Engineer: The target is a dynein light chain from Selaginella moellendorffii, and the site lies along a strand and helix near its N-terminus.

Target sequence: MSSSSSLSKLVRLKAADMGVTMQEHAFYCANQVLDAMDKLHCKRVAWTLKKEFDKAYGPAWHCIVGTSFGSYVTHSVGGFLYFSIGKVSVLLFQTAVELIEHH

Starting minibinder: MSMEEAIRKVFEKVSFVDVKGANAIVKELEDEEGNKYGFVINLENERIWAFTSKDAYNAKYYKVKIEEVDGKLKAEIEKELEEQ

A model of the two together, with the target as the first chain:
Amino acid sequence: MSSSSSLSKLVRLKAADMGVTMQEHAFYCANQVLDAMDKLHCKRVAWTLKKEFDKAYGPAWHCIVGTSFGSYVTHSVGGFLYFSIGKVSVLLFQTAVELIEHH
Amino acid sequence: MSMEEAIRKVFEKVSFVDVKGANAIVKELEDEEGNKYGFVINLENERIWAFTSKDAYNAKYYKVKIEEVDGKLKAEIEKELEEQ
């Protein structure tokens, strides 16, 4: 009897302004959604990361996933991560969003 | 399976050459009972974030010693770390 395992995915950090534990959470979440799909669907990866990070750390997170892209963004302090995992690059960042109250 | 045993098993299939240049490795295991384990292995600071696939919020952190032996990575748990 033996255990089974998936193939390892390699993570390469490109840039970060984010605590290490949050970075590792992103790596794991990206891995889980990538492992669940038969074919690469970059928007599904981005949606999943955004939703998980909004849930875990509060809004508003944004995520871009692809094999090649340029980007230039403004982000909240401690809310920026740019990395590759397997064959895709992931940009994940936070901004402040306030609701406009109508009284 | 214990988390210590699971950590040892995750390294059995990792080749040192295959991971060169990476900052981290993400890997999963499933034991014979169907329990699933996830690992984020941080190669830069020699730490492992380990958890069941059920809930990342209940993850445990370990300081490990990672060595290359015969082209493969080996890890020994040095201690469990407090959450940050």

Analyst: Every structure and outcome here is computed; none comes from a binding measurement. The starting design, which has no reliable docking position, is our baseline until a variant beats it.

Engineer: Could D18→L, K27→N and E32→R boost its binding?

Analyst: No, they are predicted to reduce it. The binder still finds no convincing position, so contacts cannot explain why.

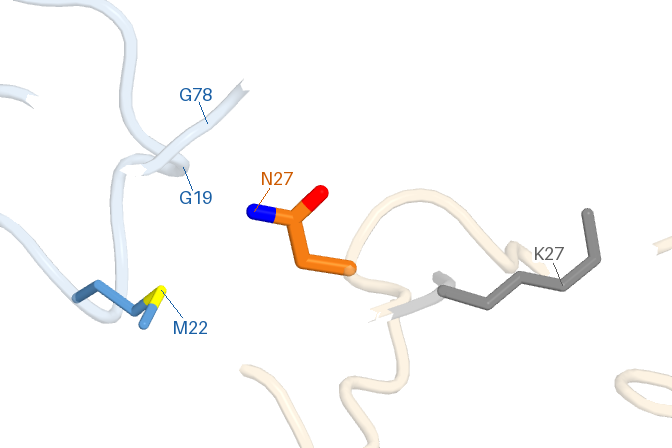
K27→N near target G19, M22 and G78, with the old binder laid onto the new pose, the old side chain gray, the new orange and target residues blue. Here and below, any dashes link polar atoms that lie close in one sampled model; the text goes by what most predictions agree on, which may be fewer bonds.

Engineer: Would N23→F, E28→F and S53→V, also without established contacts, compromise the hold?

Analyst: Yes, a weaker hold is expected. Docking remains uncertain, and the baseline stands.

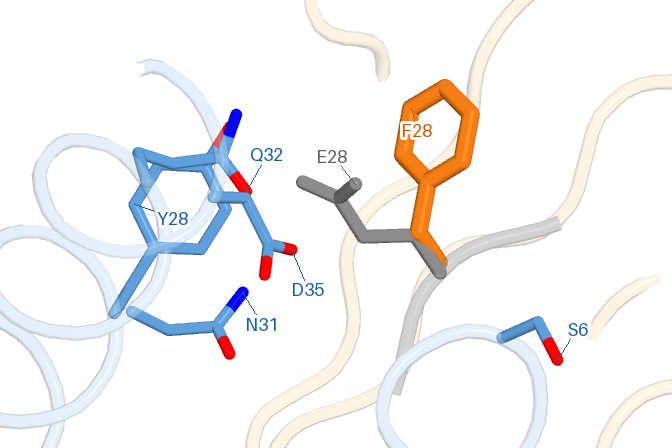
E28→F with target S6, Y28, N31, Q32 and D35.

Engineer: Up, down or flat: how does W49→M, on the binder's third strand, affect binding?

Analyst: Sharply up, by prediction, making a new baseline. The binder now docks, with its M49 against target E24, H25 and Y28. Flexible methionine plausibly fits this helix face where a bulky, rigid indole cannot.

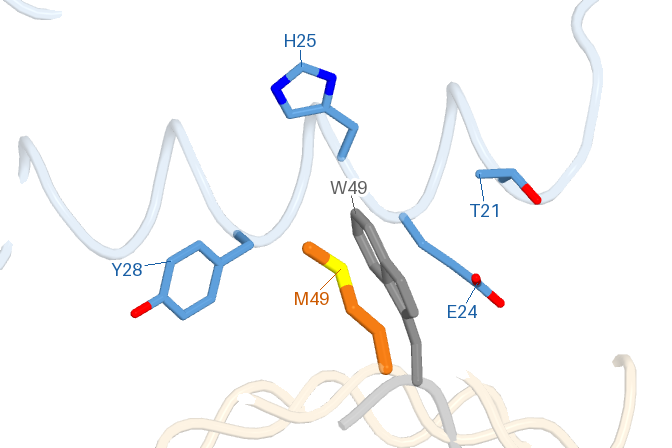
W49→M with target T21, E24, H25 and Y28.

Engineer: Could A24→S, I25→V, K27→V and N42→D strengthen binding?

Analyst: Binder A24 pairs backbones with target V11 and touches F27; binder I25 meets target L10. Binder K27 hydrogen-bonds to target S6 and S8, and binder N42 to target E24. No, predicted binding falls steeply, and reliable docking disappears. Aspartate may repel that glutamate, but the four mutations are not separated.

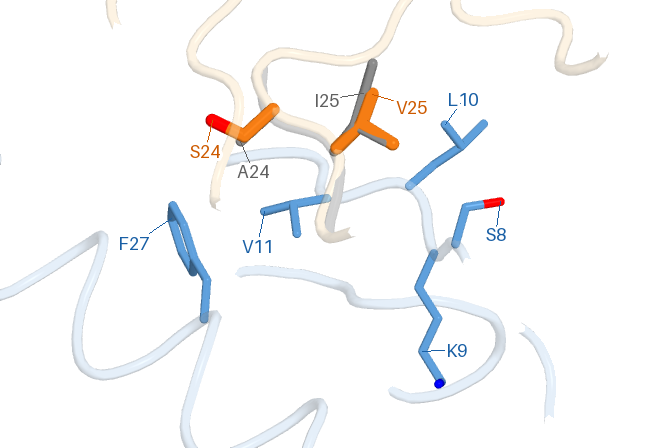
A24→S and I25→V with target S8, K9, L10, V11 and F27.

Engineer: Would K20→Q, K27→R, E30→A and V40→I loosen the hold?

Analyst: Binder K20 makes a backbone hydrogen bond to target R12, and binder K27 holds the two serines. Binder E30 grazes target S4, while binder V40 rests on target E24, F27 and Y28. Yes, the modelled hold loosens a lot. I40 keeps those partners, but Q20 and R27 only brush the target. Their lost hydrogen bonds may contribute.

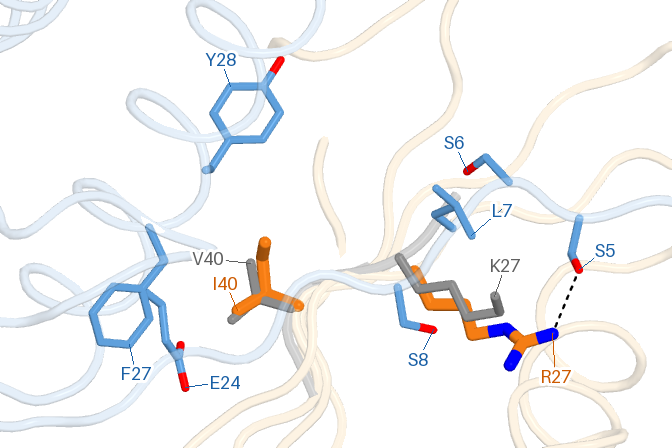
K27→R and V40→I with target S6, S8, E24, F27 and Y28.

Engineer: Up, down or flat for A24→M alone, where alanine touches target V11 and F27?

Analyst: Far down in the prediction, with no dependable docking. The paired strands probably leave too little room for a long side chain.

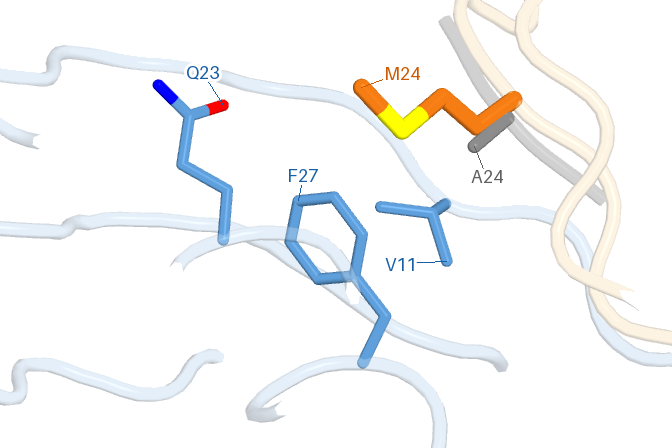
A24→M with target V11, Q23 and F27.

Engineer: Binder F51 leans on target Y28. Could F51→I boost binding?

Analyst: Yes, it is predicted to, and it joins the baseline. Isoleucine touches the same tyrosine, so the contacts leave the gain unexplained; a smaller branched side chain may simply fit better.

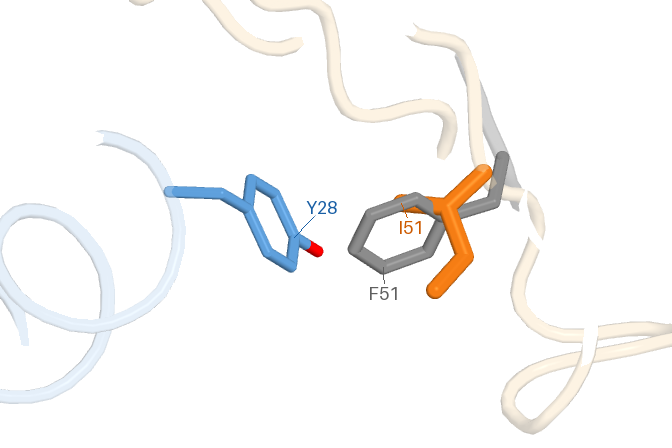
F51→I with target Y28.

Engineer: K9, on the binder's helix, has no lasting target contact. Would K9→S compromise the hold?

Analyst: Unlikely; the computed hold stays about the same, and the mutation is not kept. Serine makes no lasting contact either, and new contacts elsewhere bring no clear benefit.

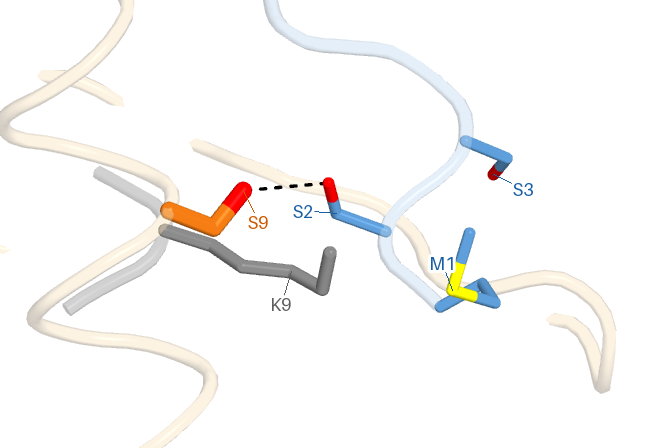
K9→S with target M1, S2 and S3.

Engineer: Up, down or flat for N23→W, V26→H and N45→I?

Analyst: Binder N23 hydrogen-bonds to the backbone of target V11 and L13. Binder V26 pairs with target K9 and touches F27, Y28 and N31; binder N45 meets target V20. Predicted binding goes far down. I45 keeps its contact, but W23 loses the L13 bond and H26 the strand pairing. Binder K27 and N42 also lose hydrogen bonds, suggesting that the larger rings disturb the alignment.

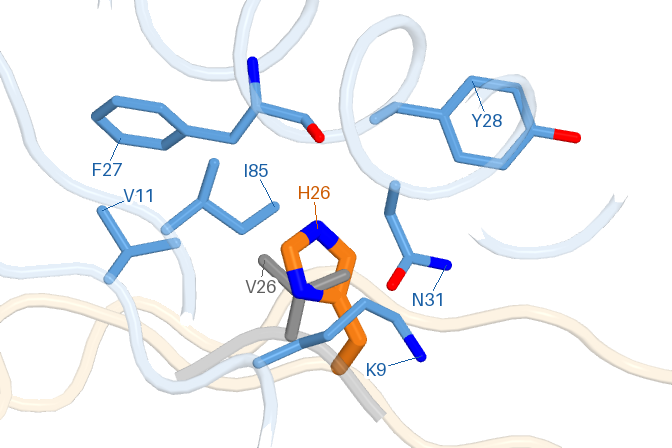
V26→H with target K9, V11, F27, Y28, N31 and I85.

Engineer: Could F16→K, V26→L, E28→N and E83→V improve binding?

Analyst: Binder F16 and E83 lack steady contacts, and V26 sits as before. Binder E28 hydrogen-bonds to target Q32 but lies near negatively charged D35. Yes, predicted binding improves, and all four enter the baseline. N28 hydrogen-bonds to target D35, L26 reaches target I85, and V83 meets target T21. Relieving charge repulsion is a plausible reason, though this step does not isolate it.

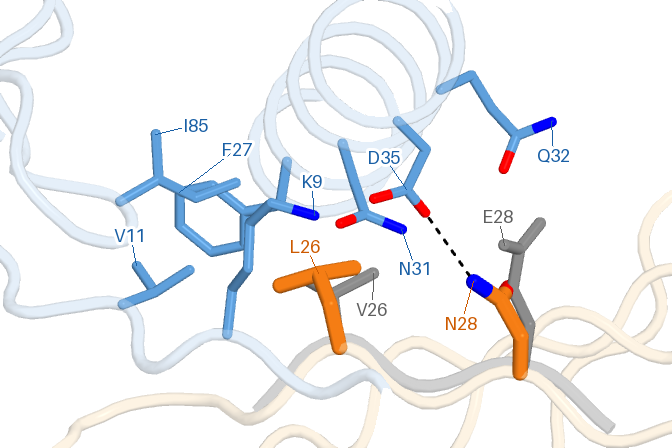
V26→L and E28→N with target F27, N31, Q32, D35 and I85.

Engineer: Would K9→F, E30→I, V40→S and N42→D weaken the hold?

Analyst: Binder K9 now touches target M1, and binder E30 pairs backbones with target S4. Binder V40 covers the target helix, where N42 bonds to target E24. Yes, a large loss is predicted. F9 shifts to target S3 and I30 keeps its pairing, but S40 scarcely reaches the helix and D42 lets go. Lost hydrophobic packing and a charge clash could both matter.

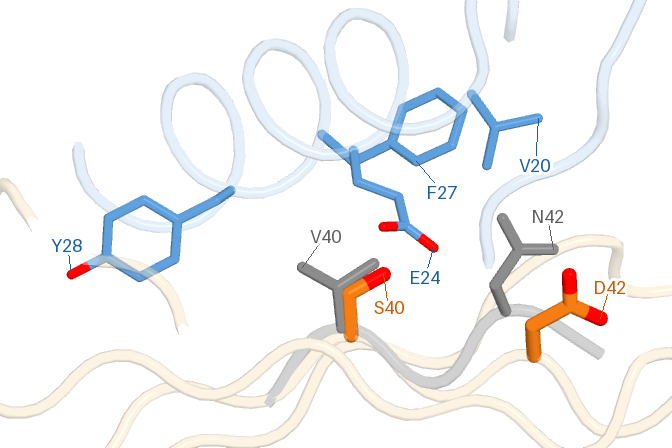
V40→S and N42→D with target V20, E24, F27 and Y28.

Engineer: Up, down or flat for L26→V, L29→M and E32→D?

Analyst: Binder L26 touches target F27, N31 and I85; binder L29 grazes target S4 and S5; binder E32 contacts target M1 and S2. Up, by prediction, so this becomes the baseline. V26 adds packing against target K9 and V11, while M29 and D32 disengage. Binder K27 regains the bond to target S6 that it lost in the previous baseline. Valine's preference for strands may help, but its share is uncertain.

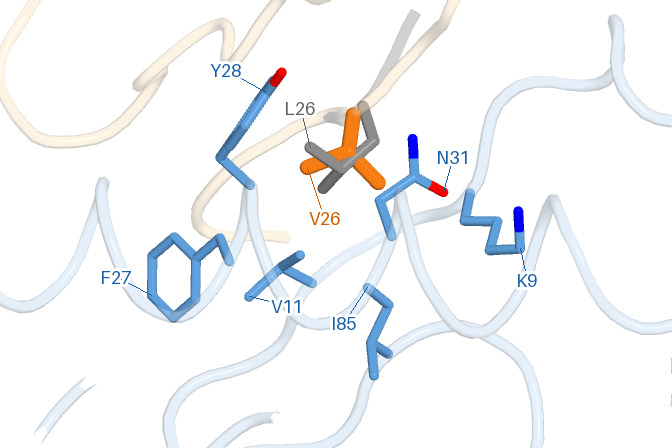
L26→V with target K9, V11, F27, N31 and I85.

Engineer: Binder K27 bonds to the backbone of target S6 and touches S8. Could K27→E boost binding?

Analyst: No, predicted binding drops greatly, and docking becomes unreliable. Glutamate cannot donate that hydrogen bond. Since an earlier baseline managed without the bond, the reversed charge probably matters too.

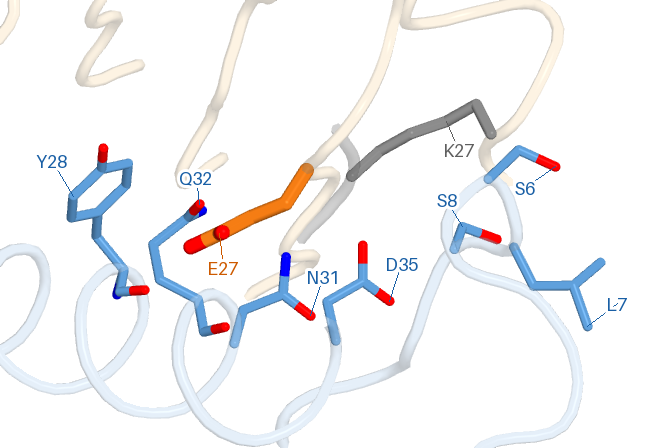
K27→E laid onto the earlier design's pose, with target S6, L7, S8 and D35.

Engineer: Binder R47 touches target V20, hydrogen-bonds to T21 and forms a salt bridge with E24. Would R47→F compromise the hold?

Analyst: Yes, a severe loss is expected. Phenylalanine still lies against target V20 and E24 but makes neither polar interaction, suggesting that packing alone is insufficient here.

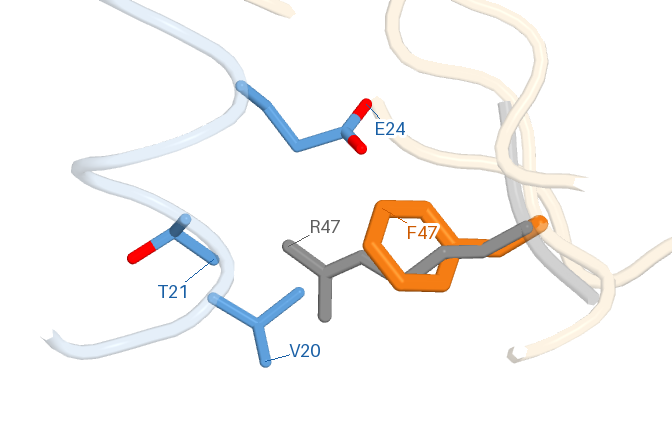
R47→F with target V20, T21 and E24.

Engineer: Up, down or flat if R47→F comes with G21→V and N45→A? Binder G21 grazes target R12, and binder N45 touches target V20.

Analyst: Far down, as modelled. V21 gains a backbone hydrogen bond to target R12, but A45 loses its contact and F47 again lacks arginine's polar bonds, which may be enough to explain the drop.

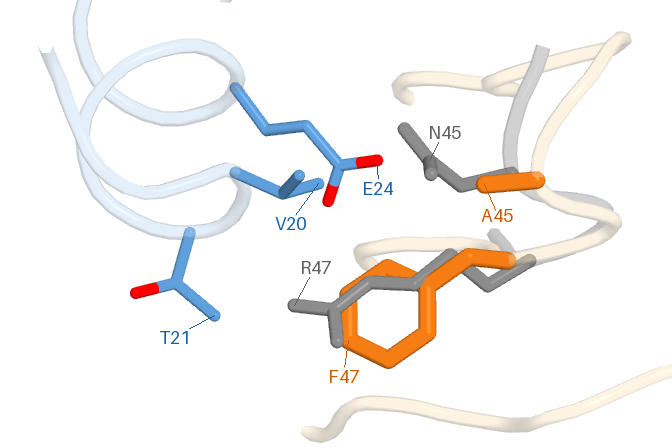
R47→F and N45→A with target V20, T21 and E24.

Engineer: Could K20→I, A24→G and V26→A strengthen binding? Binder K20 bonds to target R12, and both binder A24 and V26 nestle against target V11 and F27.

Analyst: No, they are predicted to reduce it. Strand pairing survives, but G24 and A26 lose that packing, and I20 only skims target R12. The smaller residues probably leave the hydrophobic patch underfilled.

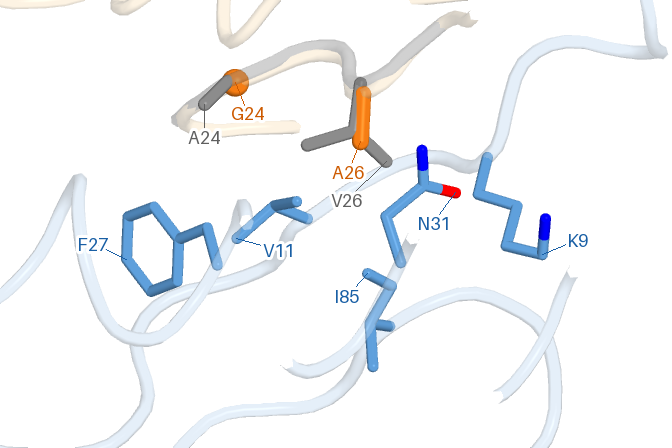
V26→A and A24→G with target K9, V11, F27, N31 and I85.

Engineer: Which design is best overall?

Analyst: The baseline carrying F16→K, E28→N, L29→M, E32→D, W49→M, F51→I and E83→V. It docks confidently and is predicted to bind far better than the start.

Final sequence: MSMEEAIRKVFEKVSKVDVKGANAIVKNMEDDEGNKYGFVINLENERIMAITSKDAYNAKYYKVKIEEVDGKLKAEIEKELEVQ

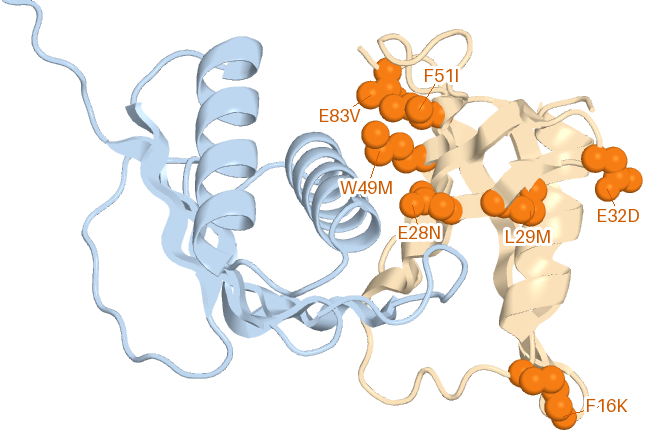
The final complex, with the target pale blue, the binder pale orange and side chains that differ from the start as orange spheres.

Engineer: What does this target want from a binder?

Analyst: The predictions favor a strand whose positions 23, 24 and 26 pair with the backbone of target K9 and V11, with alanine at 24 and valine at 26 against target F27. Along the target helix, they favor moderately sized hydrophobic side chains, binder V40, M49 and I51, around target Y28.

Polar partners border that core: binder R47 and N42 for target E24, binder K27 for the target's serine-rich loop, and neutral binder N28 for target Q32 and D35.

Single mutations argue against a long side chain at binder position 24, glutamate at 27, and the aromatics tried at 47, 49 and 51. Combined mutations suggest, less firmly, avoiding acids at 28 and 42 and smaller side chains at 24, 26 and 40.